Our target is sigma-70 region 2 from Hoylesella marshii, part of a bacterial transcription initiation factor. The site is a mostly helical surface that mixes hydrophobic and charged side chains.

Here is the target: MLIAVDILLIHPFIKVTTDKNRSMQQEEFEQWAPTLHRKAIEVSRGYGLSREDADDMAQDVMLKLWTMRADMSHFHSPVALTAAIAKHAVIDFLRKQRPATAEESLLATVANASSPADELEDRENQLWLEHRMHTLPNTEHTLLYMRQVEQRSTEEMSRLLGLSPASVRTILSRARTRLLNDIRQHLNP

And here is the starting minibinder, 64 residues forming two helices joined by a loop: MDDEEKKKELRRIIKRFIRKLRFLGYTIPSLFGSDDPKFLERIQEVLAEEGEEFRKELKKVLKR

Predicted complex (target, then binder):
């Protein structure tokens, strides 16, 4: 269940609209805090952490968010940022719980490299991903964007689009299967 | 195959594998999440497939 989580790293894809500089003030952060804390717990529990470990993780995530509150305008939303930070923290926690495979360890090392050549490759990979996303059928694109960028729950997407939760899950699964096939073809034409 | 030609081929294989891994490290976290644990198993399969192909390519060059 958890072996592939080492590849779930934060990437620039979440930073999609940043033309406006907007620092979050202390009062605004305090009003967001219950929502962000709940999201951090939700993400942590979704990866299978116990209630106790998820609570500890959420506290660490909230401290990180507080320290970076001035930069929050660089991200799509405070909720999306929280989910991304929580995902990173959970992956690190789970890696310490069991050995990664050689491929998983190398992937984490390569993905975290930050040389100028690595940054150019990341931009090329971003362009590939953006192009592929635009070629998805509209409903698949919309649901995947809501899930991955906006970090909306299945229940929220079901309500917003008038789809059953089962339909939301089915359409997301179809979108992800298409993209995984495209990824495989891109790696091995 | 002489040693220089063998070294050149090995560098090409390693460089291509590293680029594939960086591509996966970017795309997978952007498109998938914890909401479907069975996709995590599929992602692990993709990584294992690429690792096996890499090892096969290395073995071919080292046997020449």
């Amino acid at each position: 269940m958890l072996i592939a989580v080492d590849i779930l790293l934060i990437h620039p894809f979440i930073k999609v609209t940043t033309d406006k500089n907007r620092s979050m003030q202390q009062e605004e952060f305090e009003q967001w805090a219950p929502t962000l804390h709940r999201k951090a717990i939700e993400v942590s529990r979704g990866y299978g952490l116990s209630r106790e470990d998820a609570d500890d993780m959420a506290q660490d995530v909230m401290l990180k968010l507080w320290t970076m509150r001035a930069d929050m305008s660089h991200f799509h939303s405070p909720v999306a940022l929280t989910a991304a930070i929580a995902k990173h923290a959970v992956i690190d926690f789970l890696r310490k719980q069991r050995p990664a495979t050689a491929e998983e360890s190398l992937l984490a090392t390569v993905a975290n490299a930050s040389s100028p050549a690595d940054e150019l490759e990341d931009r090329e990979n971003q362009l590939w991903l953006e192009h592929r996303m635009h070629t998805l059928p509209n409903t698949e694109h919309t649901l995947l964007y809501m899930r991955q960028v906006e970090q909306r729950s299945t229940e929220e997407m079901s309500r917003l689009l008038g789809l059953s939760p089962a339909s939301v899950r089915t359409i997301l699964s179809r979108a992800r299967t298409r993209l995984l096939n495209d990824i495989r073809q891109h790696l091995n034409p | 195959m002489d040693d220089e030609e063998k070294k050149k081929e090995l560098r090409r294989i390693i460089k291509r594998f590293i680029r594939k891994l960086r591509f996966l490290g970017y795309t997978i976290p952007s498109l998938f999440g914890s909401d479907d644990p069975k996709f995590l198993e599929r992602i692990q399969e993709v990584l294992a497939e690429e690792g096996e192909e890499f090892r096969k390519e290395l073995k071919k060059v080292l046997k020449r």

All the structures and binding outcomes come from computation, and none has been measured. Each round mutates the best design so far, which we call the parent.

We begin with R19K+T27S+R42Q, which severely compromises predicted affinity. Lysine keeps the salt bridge to target E121, but the smaller serine loses target W128, and glutamine trades packing against target L180 for a hydrogen bond to T177. The binder shifts, and its D35 loses a salt bridge to target R176. Any of these losses could contribute.

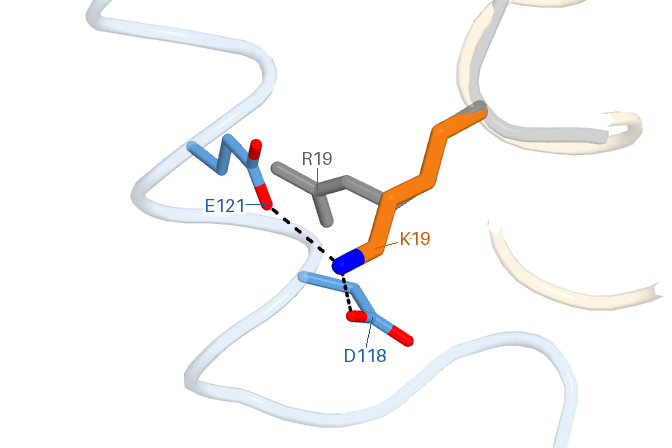
R19K near target D118 and E121, with the old side chain gray, the new one orange and target residues blue. These views use one predicted model apiece and draw its polar contacts as dashes; the text follows the consensus of the predictions, so the two can differ.

Next comes the binder carrying I28K+V46I, which is predicted to underperform the parent badly. Position 28 gives up a glancing contact with target L180 and I183, a greasy patch unlikely to welcome lysine. Binder I46 keeps target R184 but loses L180 as the pose moves.

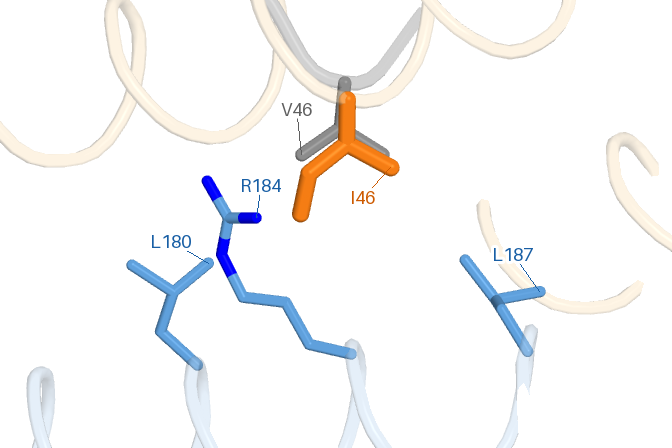
V46I beside target L180, R184 and L187.

Modelled binding strength for I28K+P29A seems level with the parent's. Lysine now grazes target E104, while position 29 leaves target L9 and brushes K87 and I91. Gains and losses elsewhere may cancel out. So lysine at 28 is tolerable, at least in this company.

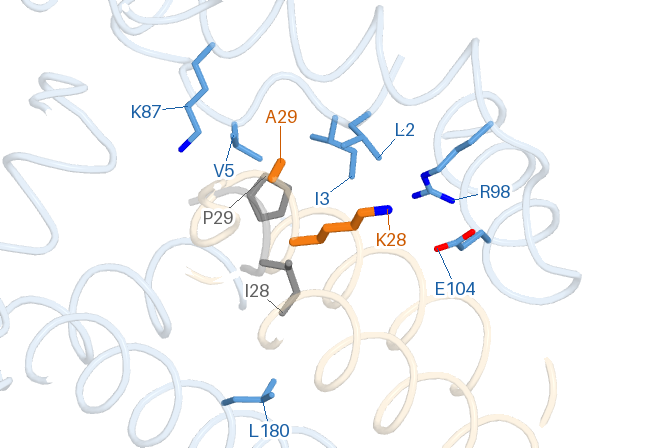
P29A and I28K with target K87, E104 and L180.

When introduced into this binder, R22A+Y26R+P29S greatly impairs computed binding. Alanine cannot make the arginine's salt bridges to target D118 and D122, or its hydrogen bonds to the target backbone. The tyrosine's packing against target P12, N125 and Q126 all but disappears too. With these likely anchors gone, the binder sits differently.

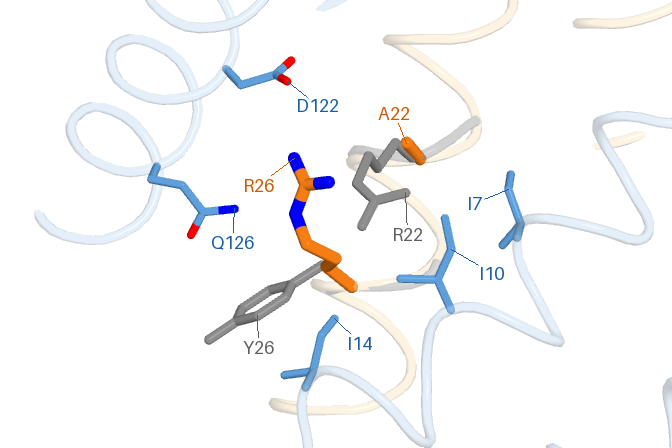
R22A and Y26R with target I14, D122 and Q126.

The predicted effect of L21M+V46I on binding is negative. Methionine, in the first helix, loses the leucine's contact with target L106, while isoleucine this time retains both target L180 and R184. V46I has now featured in two setbacks, though never alone.

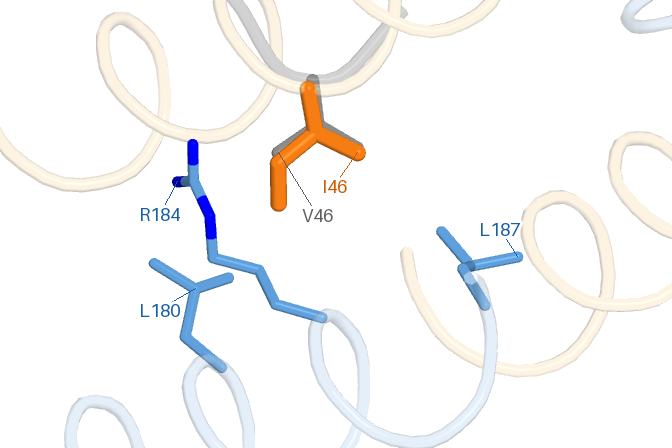
V46I among target L180, R184 and L187.

The S34E+E49V mutations sharply reduce expected affinity. In the binder's loop, position 34 stops resting against target Y47. On the second helix, valine has no charge to pair with target R184, so a salt bridge goes as well.

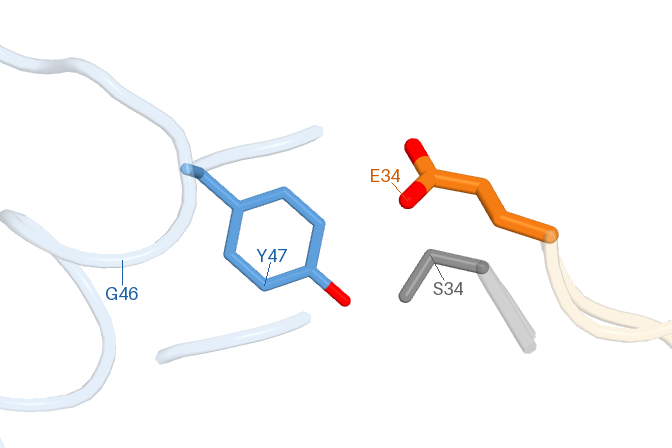
S34E with target G46 and Y47.

Now take the binder carrying R12K+T27V+S30T, which outperforms the parent in predicted binding. Position 12 makes no lasting contact either way, and valine keeps target I183 while losing W128. Position 30 leaves target F13 to pack against L129 and M133, and its backbone hydrogen-bonds to target Q148. Threonine's extra methyl group plausibly suits that hydrophobic patch, but the shift also lets binder Y26 hydrogen-bond to target E130, and we cannot single out one cause. All three mutations go into the new parent.

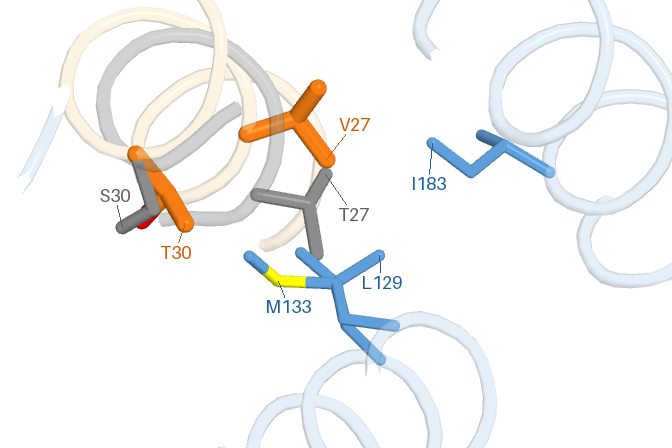
S30T and T27V with target L129, M133 and I183.

Computed binding strength for R19K+L47F seems lower than for this parent. Lysine preserves both the packing and the salt bridge with target E121, and position 47 stays out of steady contact. The contacts don't explain this drop.

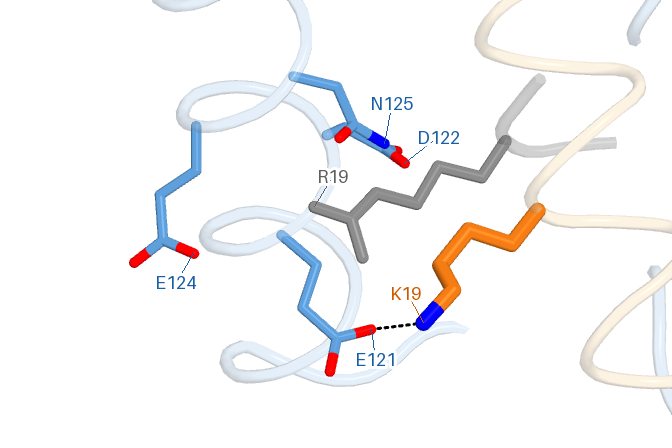
R19K near target E121, D122, E124 and N125.

Introducing S34L+L47F+E50Y strongly impairs modelled binding. Position 50 loses its hydrogen bond to target N188, and none of the three bulkier side chains finds a stable partner. As the binder moves, its Y26 lets go of target E130, and its T30 of target M133.

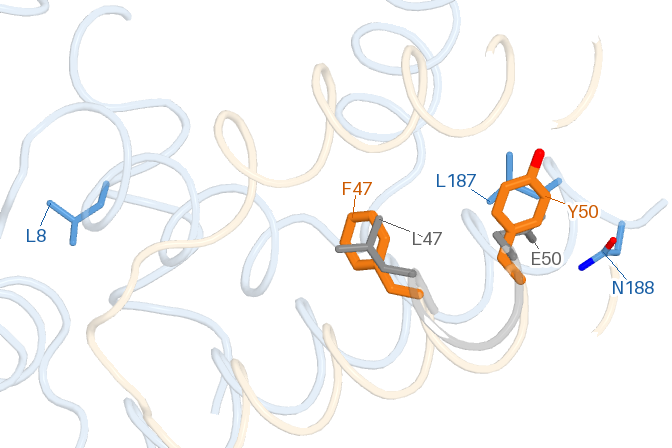
E50Y and L47F with target L8, L187 and N188.

The effect of F23Y+D35N+F39L on predicted binding is strongly negative. No reliable pose emerges, so we can reason only from the parent. There, binder F23 nestles among target W128, L129, I183 and L187, where an added hydroxyl may be costly to bury. Asparagine would also remove the charge that pairs with target R147 and R176, and leucine the ring lying against target R176 and L180.

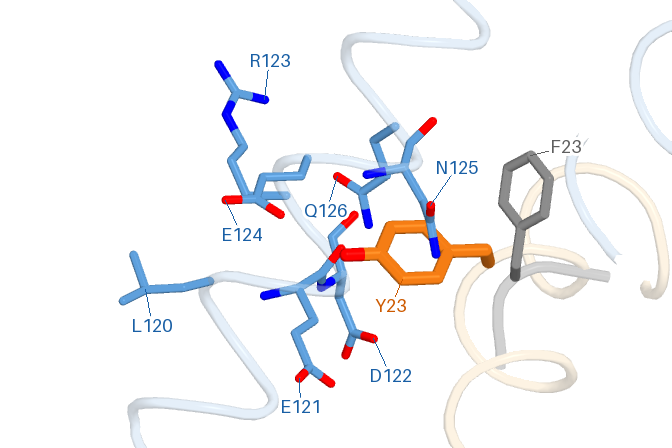
F23Y laid onto the parent's pose, with target residues L120 through Q126.

The D35Q+L40S+E50Q mutations compromise expected affinity. Neutral glutamine at 35 forfeits the salt bridges to target R147 and R176, a plausible reason for the decline. Position 50 exchanges its hydrogen bond to target N188 for packing against L187, and position 40 remains off the interface.

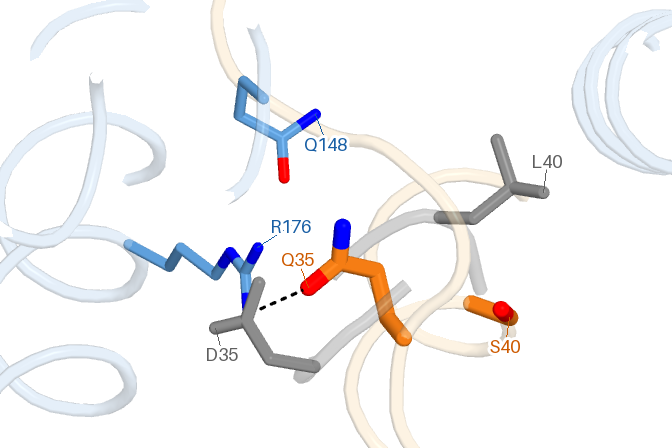
D35Q and L40S with target Q148 and R176.

The binder carrying L31Q+S34R+F39Y falls far short of the parent in computed binding. Its L31 had packed against target M133 and L179, with a backbone hydrogen bond to R176; polar glutamine merely skims target Q151 in a different pose. Arginine at 34 finds no partner, and tyrosine keeps target R176 but not L180. Lost hydrophobic packing is a reasonable suspect.

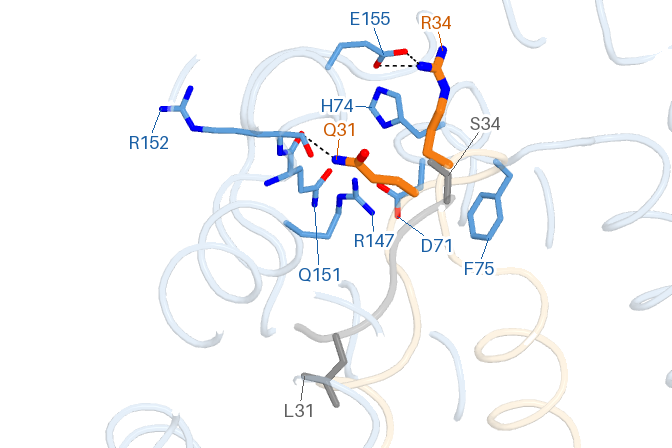
L31Q and S34R with target R147, Q151 and R152.

Predicted binding strength for I18D+L47N is far below the parent's. Binder I18 only brushed target V110, but aspartate puts a negative charge close to target D118, which probably repels it. Asparagine at 47 adds just a faint contact with target G46 and G48.

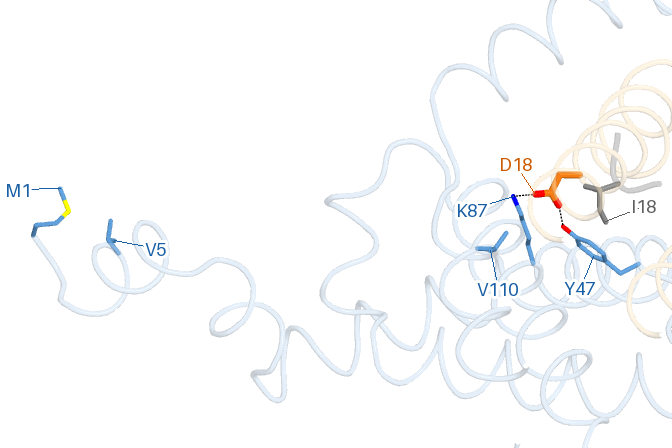
I18D with target Y47, K87 and V110.

Placed in the parent, I14Y+L21V+I28H greatly weakens modelled binding. Tyrosine keeps target V110 and exchanges L106 for L107 and A111, while the other two positions have no persistent contact before or after. The backbone hydrogen bond to target Q148 passes from binder T30 to L31. None of this clearly accounts for so large a loss.

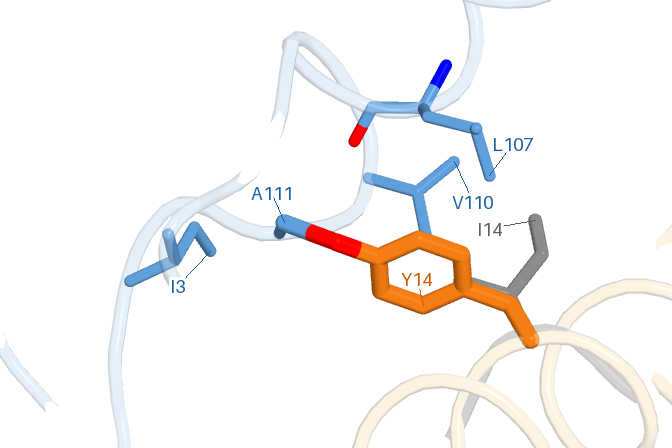
I14Y beside target L107, V110 and A111.

The computed effect of L24R+I28R+L47N on binding is heavily negative, and the binder cannot be placed with confidence. In the parent, L24 lies against target L187. Two new arginines near that hydrophobic stretch may be hard to accommodate.

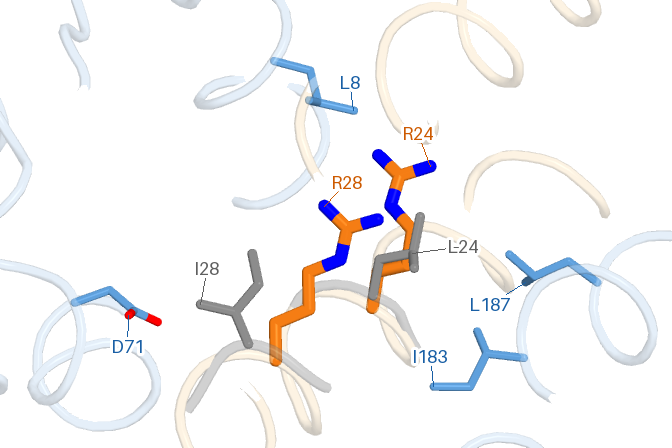
I28R and L24R laid onto the parent's pose, with target I183 and L187.

The G51T+R64S mutations boost predicted affinity. Glycine had no side chain to offer, whereas threonine reaches from the second helix to pack against target E103. Position 64, at the binder's tip, makes no steady contact in either form. The pose adjusts, bringing binder L21 against target L107 and binder P29 against target H88, with a backbone hydrogen bond to K87. This broader interface may explain the gain, though neither mutation is tested alone. We keep both.

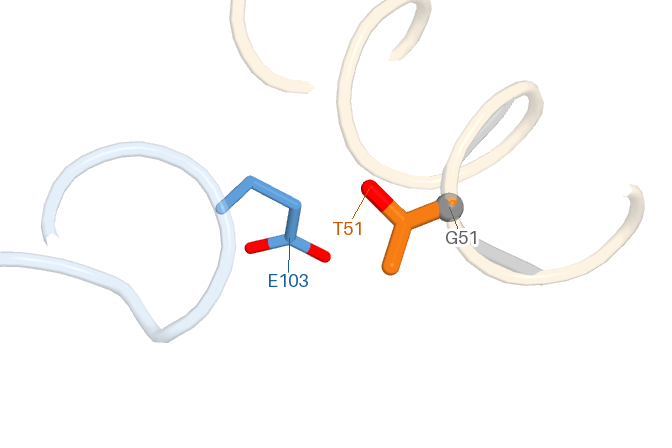
G51T beside target E103.

That makes our best design R12K+T27V+S30T+G51T+R64S, which has a confidently modelled interface and is predicted to bind better than the start: MDDEEKKKELRKIIKRFIRKLRFLGYVIPTLFGSDDPKFLERIQEVLAEETEEFRKELKKVLKS

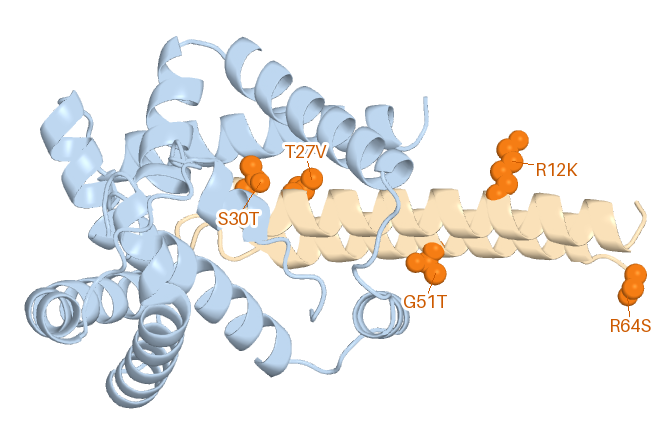
The whole final complex, with the target pale blue, the binder pale orange and side chains that differ from the start as orange spheres.

So what does this target want? Remembering that the mutations always came in groups, the predictions favor a hydrophobic face on the binder's first helix: F23, L24, V27 and L31, set against target W128, L129, M133, L179, I183 and L187. Beside it, they favor a tyrosine at binder position 26 that both packs and hydrogen-bonds, and a compact threonine at 30. Another threonine at 51 extends the second helix's reach.

Around that core, they favor complementary charges: binder R19 and R22 opposite target E121 and D122, binder D35 opposite target R147 and R176, and binder E49 opposite target R184. They also favor a small polar serine at binder position 34, and a glutamate at 50 hydrogen-bonding to target N188. What they steer us away from is polar or charged groups in the hydrophobic face, bulk at 34, an acid next to target D118, and stripping the charge from those salt bridges.